Student: The target is an SDR family NAD(P)-dependent oxidoreductase from Nostocales.

Target sequence: MESKTALVTGGNRGIGFAIAQGLLKEGYEVIISARSLEKAKQASEKLQTFGKVTHIELDISNDQSIDQAVETLNKSIDRLDVLINNAGIYPDHNVNILTISRDLLNSGVNTNTFGVIRMVQAFLPLLEKSQDARIINVSSGMGALDGLTTTAPSYCLSKLALNGATIMLAEALRSQRIAVNAMCPGWVKTDMGGESAPR

Starting nanobody, numbered sequentially: EVQLVESGGGVVQPGGSLRLSCVASRIPFGPYLMAWYRQTPGNQRDWLATIIDDDEINYADSVKGRFTVSRDNAKNTVYLQMNSLRPEDTALYYCRDLDTAYWGQGTLVTVSS

Predicted starting complex, target first:
């Protein structure tokens, strides 16, 4: 049976690394990305014992970097079956909503929300070649409306907006039969594609 | 559901040290984005430190140089080493998993003569 291909952004550490490992154990061929090529390479070397893994450099806050990643992958894969949008930043650890600068607000949304939207746009041609493509946007409980406080507004608002973008992307891609879902870490096993939900 | 349990609080004299633990359970991947907070009566919880994996740690100015965060991934535990404690460090100390936004129940630290 032809194995499925997944891209995990920010797969070099943390939850992204764990998702990549789980997908490899389920028989996926996995591409991981990081903003640092060296860190992406080091992580892929650790993951090789679990299956076929490759790595790319990718900064989702930069549209040219995204476009270059698409060009690179078009040369090596025929389709993309799973896109895990996990790359993100947490730029404002102890910043209050009444004092945060516009630039710091922009940084969170530019990566965590707009970067994810652009990733979906750029990879859509590869996703459309799959029979059952899935897009999983890794969000956070910090972005839930009922959990918002006065701190970390760039991160929290960017993840809230990502949840909204996920709904909009799911609606837009329904006719192409591409499923789009958010995943919050700590979920109990869910119906997310392929029964390989990594949480 | 994720569960976070803090421990290690107690009574200590000024200048003393304590090590707090935060044990995370029912987490399939481990607690990768974690923070420590503290709260005095009548006030909001104050952020103290955030750890992302083992290689990015940020501290509030009020505790920098005195408090150190570390992690033991094999035990799903994050630690707060508190040195040179002062009476104003008296508070209820919480850990938080920033991926799920879940809080622990807290552990009390009292610094008094």
């Amino acid at each position: 049976m032809e194995s499925k291909t997944a891209l995990v952004t920010g797969g070099n550490r943390g939850i992204g690394f764990a998702i990549a490992q789980g997908l490899l154990k389920e028989g996926y061929e996995v591409i991981i990305s990081a903003r640092s090529l060296e860190k992406a390479k080091q992580a892929s070397e650790k993951l090789q014992t679990f299956g076929k893994v490759t790595h790319i450099e990718l900064d989702i806050s930069n549209d040219q970097s995204i476009d270059q990643a698409v060009e690179t992958l078009n040369k090596s894969i025929d389709r993309l079956d799973v896109l895990i949008n996990n790359a993100g930043i947490y730029p404002d650890h102890n910043v209050n909503i009444l004092t945060i600068s516009r630039d710091l607000l922009n940084s969170g949304v530019n990566t965590n929300t707009f970067g994810v939207i652009r990733m979906v746009q750029a990879f859509l041609p590869l996703l459309e070649k799959s029979q059952d493509a899935r897009i999983i946007n890794v969000s956070s409980g910090m972005g839930a409306l009922d959990g918002l406080t006065t701190t970390a507004p760039s991160y929290c608002l960017s993840k809230l907006a990502l949840n909204g973008a996920t709904i909009m992307l799911a609606e837009a891609l329904r006719s192409q039969r591409i499923a789009v879902n958010a995943m919050c870490p700590g979920w109990v096993k869910t119906d997310m594609g392929g029964e390989s939900a990594p949480r | 559901e994720v569960q976070l349990v803090e421990s290690g609080g107690g009574v200590v004299q000024p200048g003393g040290s304590l090590r707090l633990s935060c044990v995370a359970s029912r987490i399939p991947f481990g607690p990768y984005l974690m923070a420590w907070y503290r709260q005095t009566p009548g006030n909001q919880r104050d952020w103290l430190a955030t750890i992302i994996d083992d290689d990015e740690i940020n501290y509030a100015d009020s505790v920098k140089g005195r408090f150190t965060v570390s992690r033991d991934n094999a035990k799903n535990t994050v630690y707060l080493q508190m040195n040179s404690l002062r009476p104003e460090d008296t508070a209820l100390y919480y850990c938080r998993d920033l991926d799920t936004a879940y809080w622990g129940q807290g552990t009390l630290v009292t610094v008094s003569s």

Tutor: All structures and effects here come from computation and interface scores, not from experiment.

Student: What does D54E do in the nanobody's CDR2?

Tutor: It comes out ahead in the prediction. Neither side chain holds a steady target contact, and although binder R96 now meets target M142, the contacts offer no clear explanation. E54 enters the parent sequence.

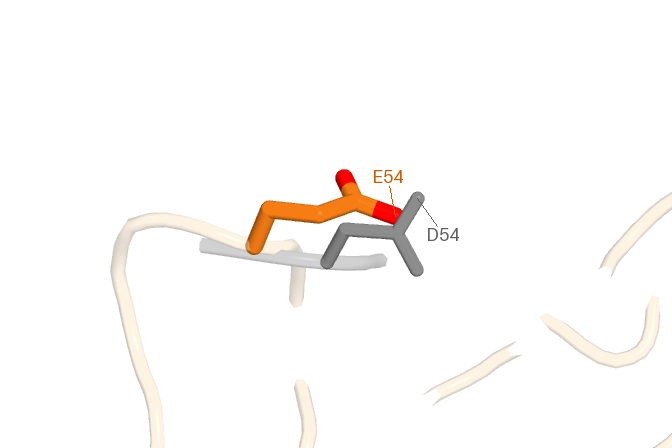
D54E, with no target residue near enough to draw; close-ups show old side chains in gray, new ones in orange and target residues in blue. Dashes in these pictures mark polar contacts in a single prediction; the text goes by what most predictions agree on, which may be fewer bonds.

Student: And L33F in CDR1 with I52R in CDR2?

Tutor: Predicted affinity is higher, so both carry forward. F33 lies against target Y90, as leucine did. Where I52 only grazed target R13 and H93, R52 hydrogen-bonds to the target's G88 backbone, though it also brings its positive charge up against R13. Aromatic packing or the new bond could help; the pair doesn't separate them.

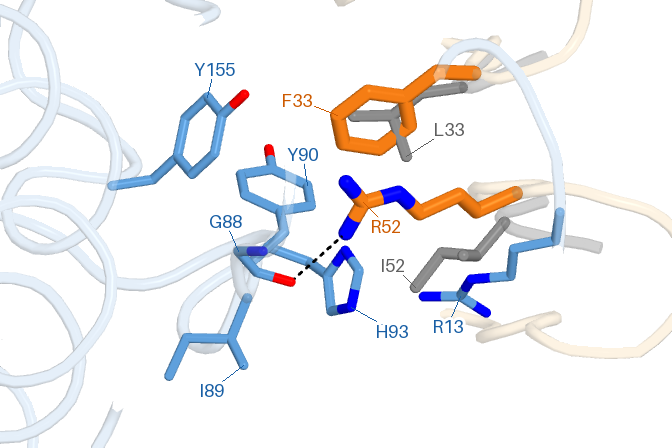
L33F and I52R with target R13, G88, Y90 and H93.

Student: What about A101G in CDR3?

Tutor: That is a predicted loss. Alanine rests against target G141 and M142, while glycine hardly reaches them. The methyl group probably fills useful space, and a new hydrogen bond from binder Q44 to target T150 doesn't compensate.

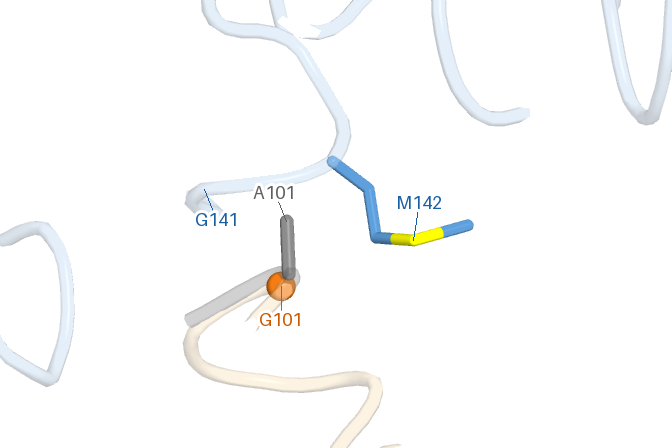
A101G beside target G141 and M142.

Student: How do P28A and Y32F fare in CDR1?

Tutor: The candidate is about level by the score, and neither substitution is kept. A28 brushes target W187 and K189, where proline had no steady contact. F32 retains the contact with target G14 and adds I15, suggesting the tyrosine hydroxyl matters little.

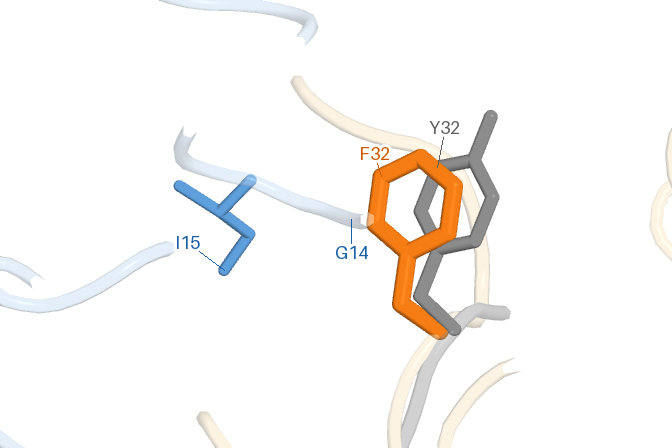
Y32F near target G14 and I15.

Student: And F29R with F33V, also in CDR1?

Tutor: Predicted affinity is far lower, and the nanobody can't be placed reliably. In the parent sequence, F29 nestles among target I15, A18, I19 and V188, and F33 meets Y90. A charge in that hydrophobic patch and a smaller side chain at 33 could each be responsible.

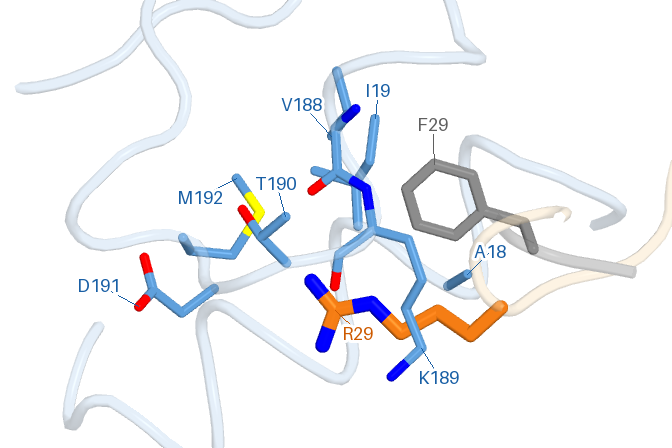
F29R laid onto the parent sequence's pose, near target A18, I19 and V188.

Student: What if P28A comes with D99Y in CDR3?

Tutor: The pair is expected to enhance affinity, and both join the parent sequence. A28 just skims target G186. Y99 keeps the aspartate's contacts with target I15 and P185 and its backbone hydrogen bonds to S140 and G141. A ring plausibly suits those nonpolar neighbours better than a charge, though neither substitution is isolated. Binder R52 also moves clear of target R13 and against I89, and F33 reaches target Y155, while D55 loses a salt bridge to target K39.

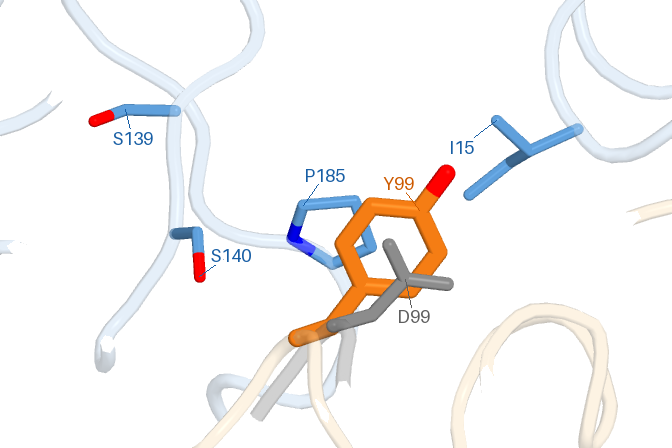
D99Y with target I15, S140 and P185.

Student: What happens with Y99V?

Tutor: It comes out behind in the prediction, so tyrosine stays. Valine preserves the backbone bonds and the contact with target P185 but loses I15, and binder R52 again approaches target R13. Being nonpolar seems insufficient here without reach.

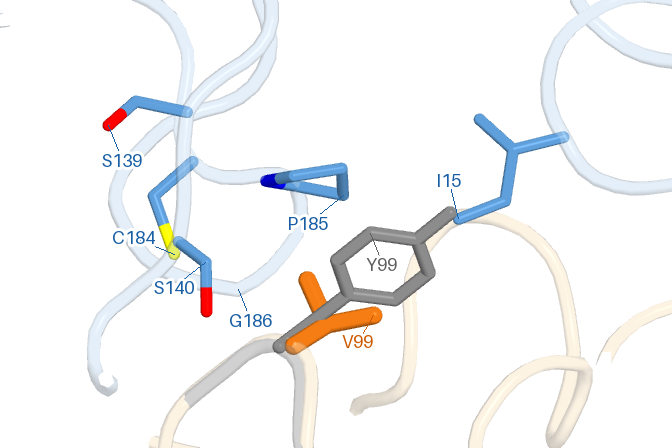
Y99V with target I15, S140 and P185.

Student: And D53N in CDR2 with Y99P?

Tutor: This candidate is inferior by the score. N53 still touches target R13 and G14, but a neutral amide cannot keep the salt bridge to R13. P99, like valine, loses target I15. Either change could account for the result.

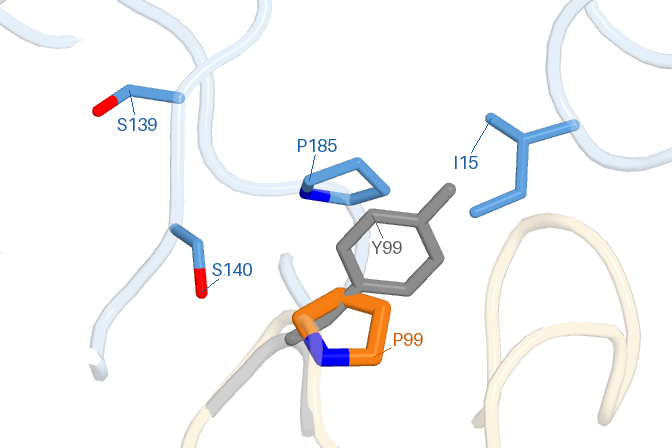
Y99P with target I15, S140 and P185.

Student: How about R52I and E56D in CDR2?

Tutor: They are expected to reduce affinity. Isoleucine gives up the hydrogen bond to target G88 and the contact with I89, whereas D56 preserves the salt bridge to target R13. Binder E54, which in the parent sequence now touches R13 and bonds to the target's G14 backbone, loses both interactions. This points toward position 52, though the shorter acid may contribute.

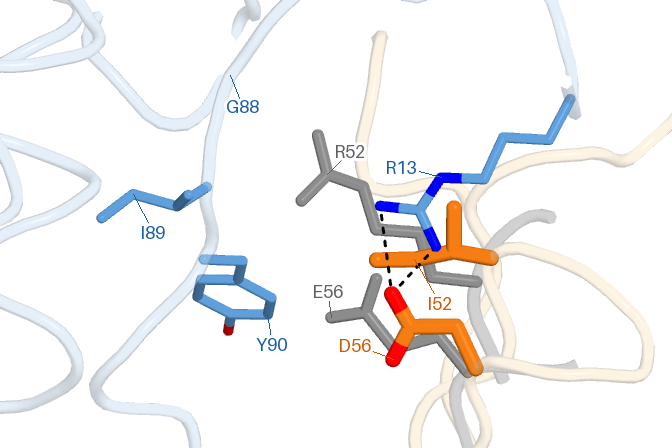
R52I and E56D with target R13, G88 and I89.

Student: What does F29V with D55G do?

Tutor: It gives a large predicted loss. F29 contacts target I15, I19 and P185, while the smaller valine reaches only I15 and A18. In CDR2, glycine removes D55's salt bridge to target R13, and binder E56 loses its bridge too. Hydrophobic packing and charge pairing both appear to suffer.

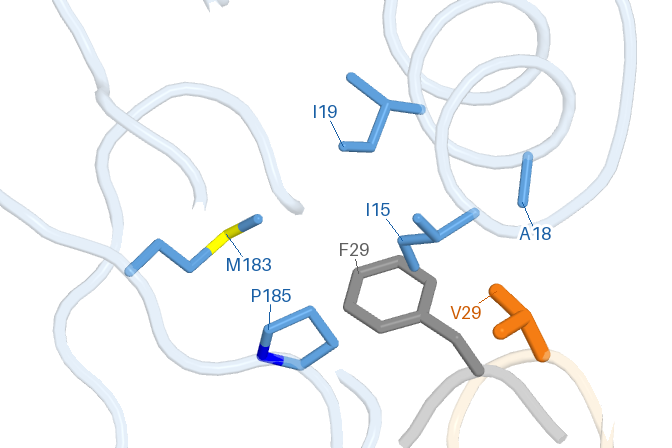
F29V among target I15, A18, I19 and P185.

Student: And T50A in CDR2?

Tutor: Predicted affinity is lower. Threonine sits against target Y90 and H93 and hydrogen-bonds to H93, which alanine only grazes. Binder N58 also loses its bond to H93, so the hydroxyl may support a small polar network.

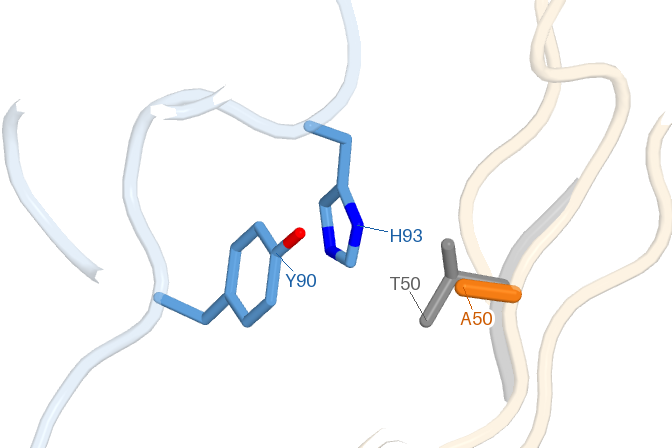
T50A beside target Y90 and H93.

Student: What about F29H with E56P?

Tutor: The candidate comes out far behind in the prediction. H29 keeps target P185 and hydrogen-bonds to the G186 backbone, but leaves I15 and I19. Proline drops E56's salt bridge to target R13, and binder E54 loses its contacts as well. A polar ring probably suits the patch poorly, but proline may also distort CDR2.

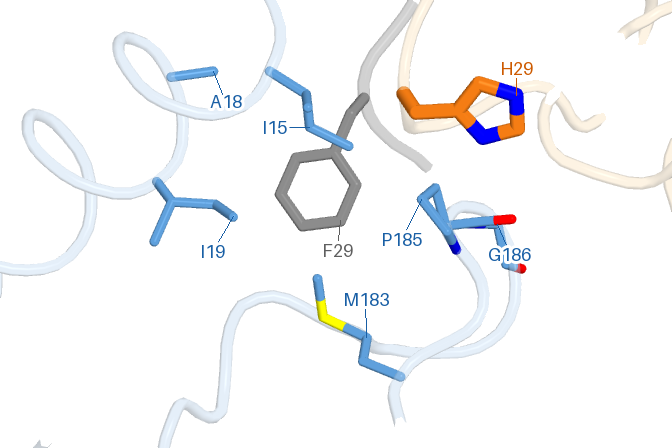
F29H with target I15, I19, P185 and G186.

Student: How does L98D fare in CDR3?

Tutor: It is expected to reduce affinity sharply. Leucine spans target Y90 and M142. Aspartate keeps M142 and the backbone bond to target S140 but loses Y90, as does binder T50. Placing a charge among these hydrophobic side chains is likely costly.

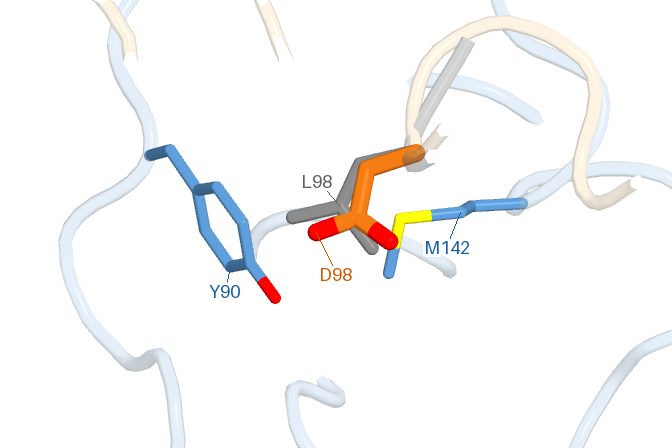
L98D with target Y90 and M142.

Student: And E54Q with D55Y?

Tutor: Predicted affinity falls a long way. Neither new residue holds a steady target contact, so E54's contact with target R13, its bond to the G14 backbone and D55's salt bridge all disappear. Removing negative charge beside an arginine is a plausible cause.

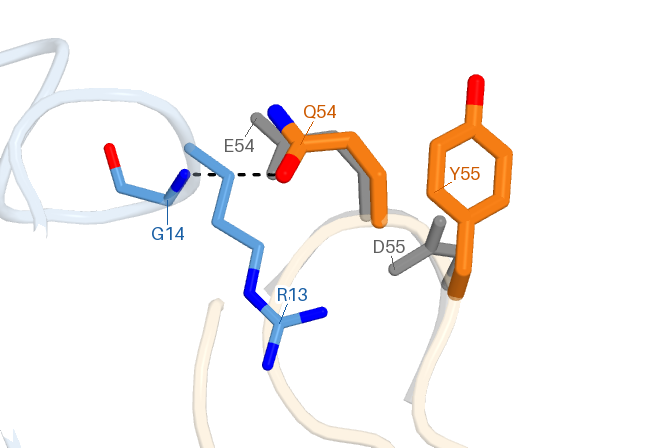
E54Q and D55Y near target R13 and G14.

Student: What about F33V with L98V?

Tutor: The pair is far inferior by the score, with no dependable binding pose. In the parent sequence both residues contact target Y90, with F33 also reaching Y155 and L98 reaching M142. Valines may be too short to cover that surface, though their separate effects are unknown.

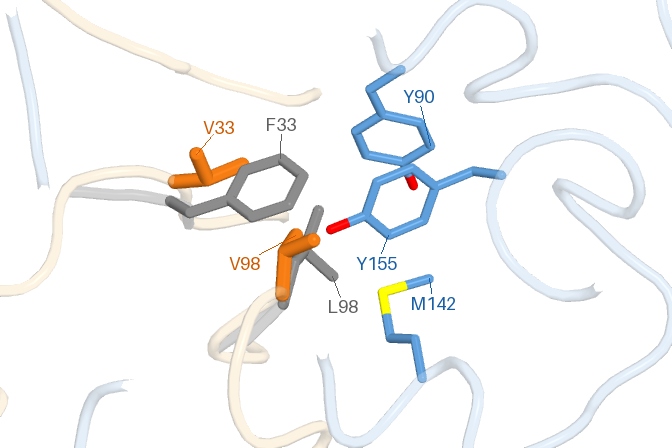
F33V and L98V with target Y90, M142 and Y155.

Student: And D55G on its own?

Tutor: It is a predicted loss. The salt bridge to target R13 goes, along with binder R52's contact with target I89. The drop is smaller than when F29V accompanied it, suggesting that both the acid and the phenylalanine matter.

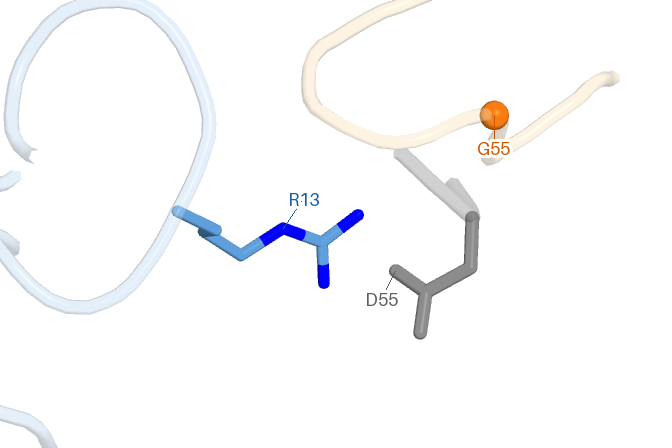
D55G near target R13.

Student: Which sequence is best overall?

Tutor: The one carrying P28A, L33F, I52R, D54E and D99Y. It comes out far ahead of the start in the prediction, with a moderately confident modelled interface.

Final nanobody: EVQLVESGGGVVQPGGSLRLSCVASRIAFGPYFMAWYRQTPGNQRDWLATIRDEDEINYADSVKGRFTVSRDNAKNTVYLQMNSLRPEDTALYYCRDLYTAYWGQGTLVTVSS

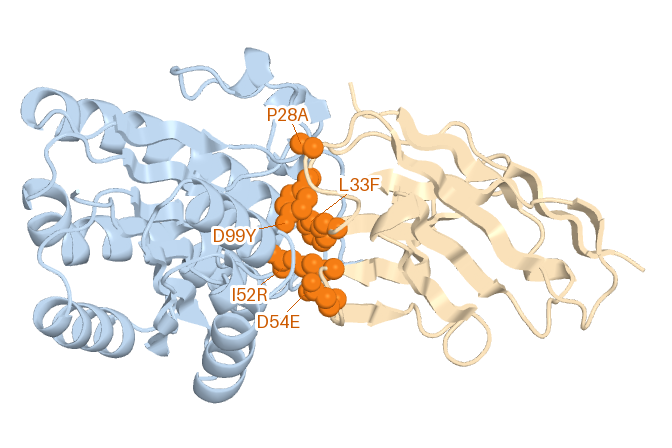
The final complex, with the target pale blue, the binder pale orange and side chains that differ from the start as orange spheres.

Student: So what does this target want from a binder?

Tutor: The predictions favor large hydrophobic or aromatic side chains: binder F29 and Y99 against target I15 and P185, and F33 and L98 around target Y90, with A101's methyl beside M142. Backbone bonds from positions 98 and 99 hold CDR3 against target S140 and G141.

They also favor acids at binder positions 53 to 56 around target R13, R52 reaching the target's G88 backbone, and T50 and N58 hydrogen-bonding to target H93. Much of this evidence comes from paired substitutions, but it argues against shrinking the hydrophobic anchors, placing polar or charged groups at 29 or 98, removing the hydroxyl at 50, or stripping acids from CDR2.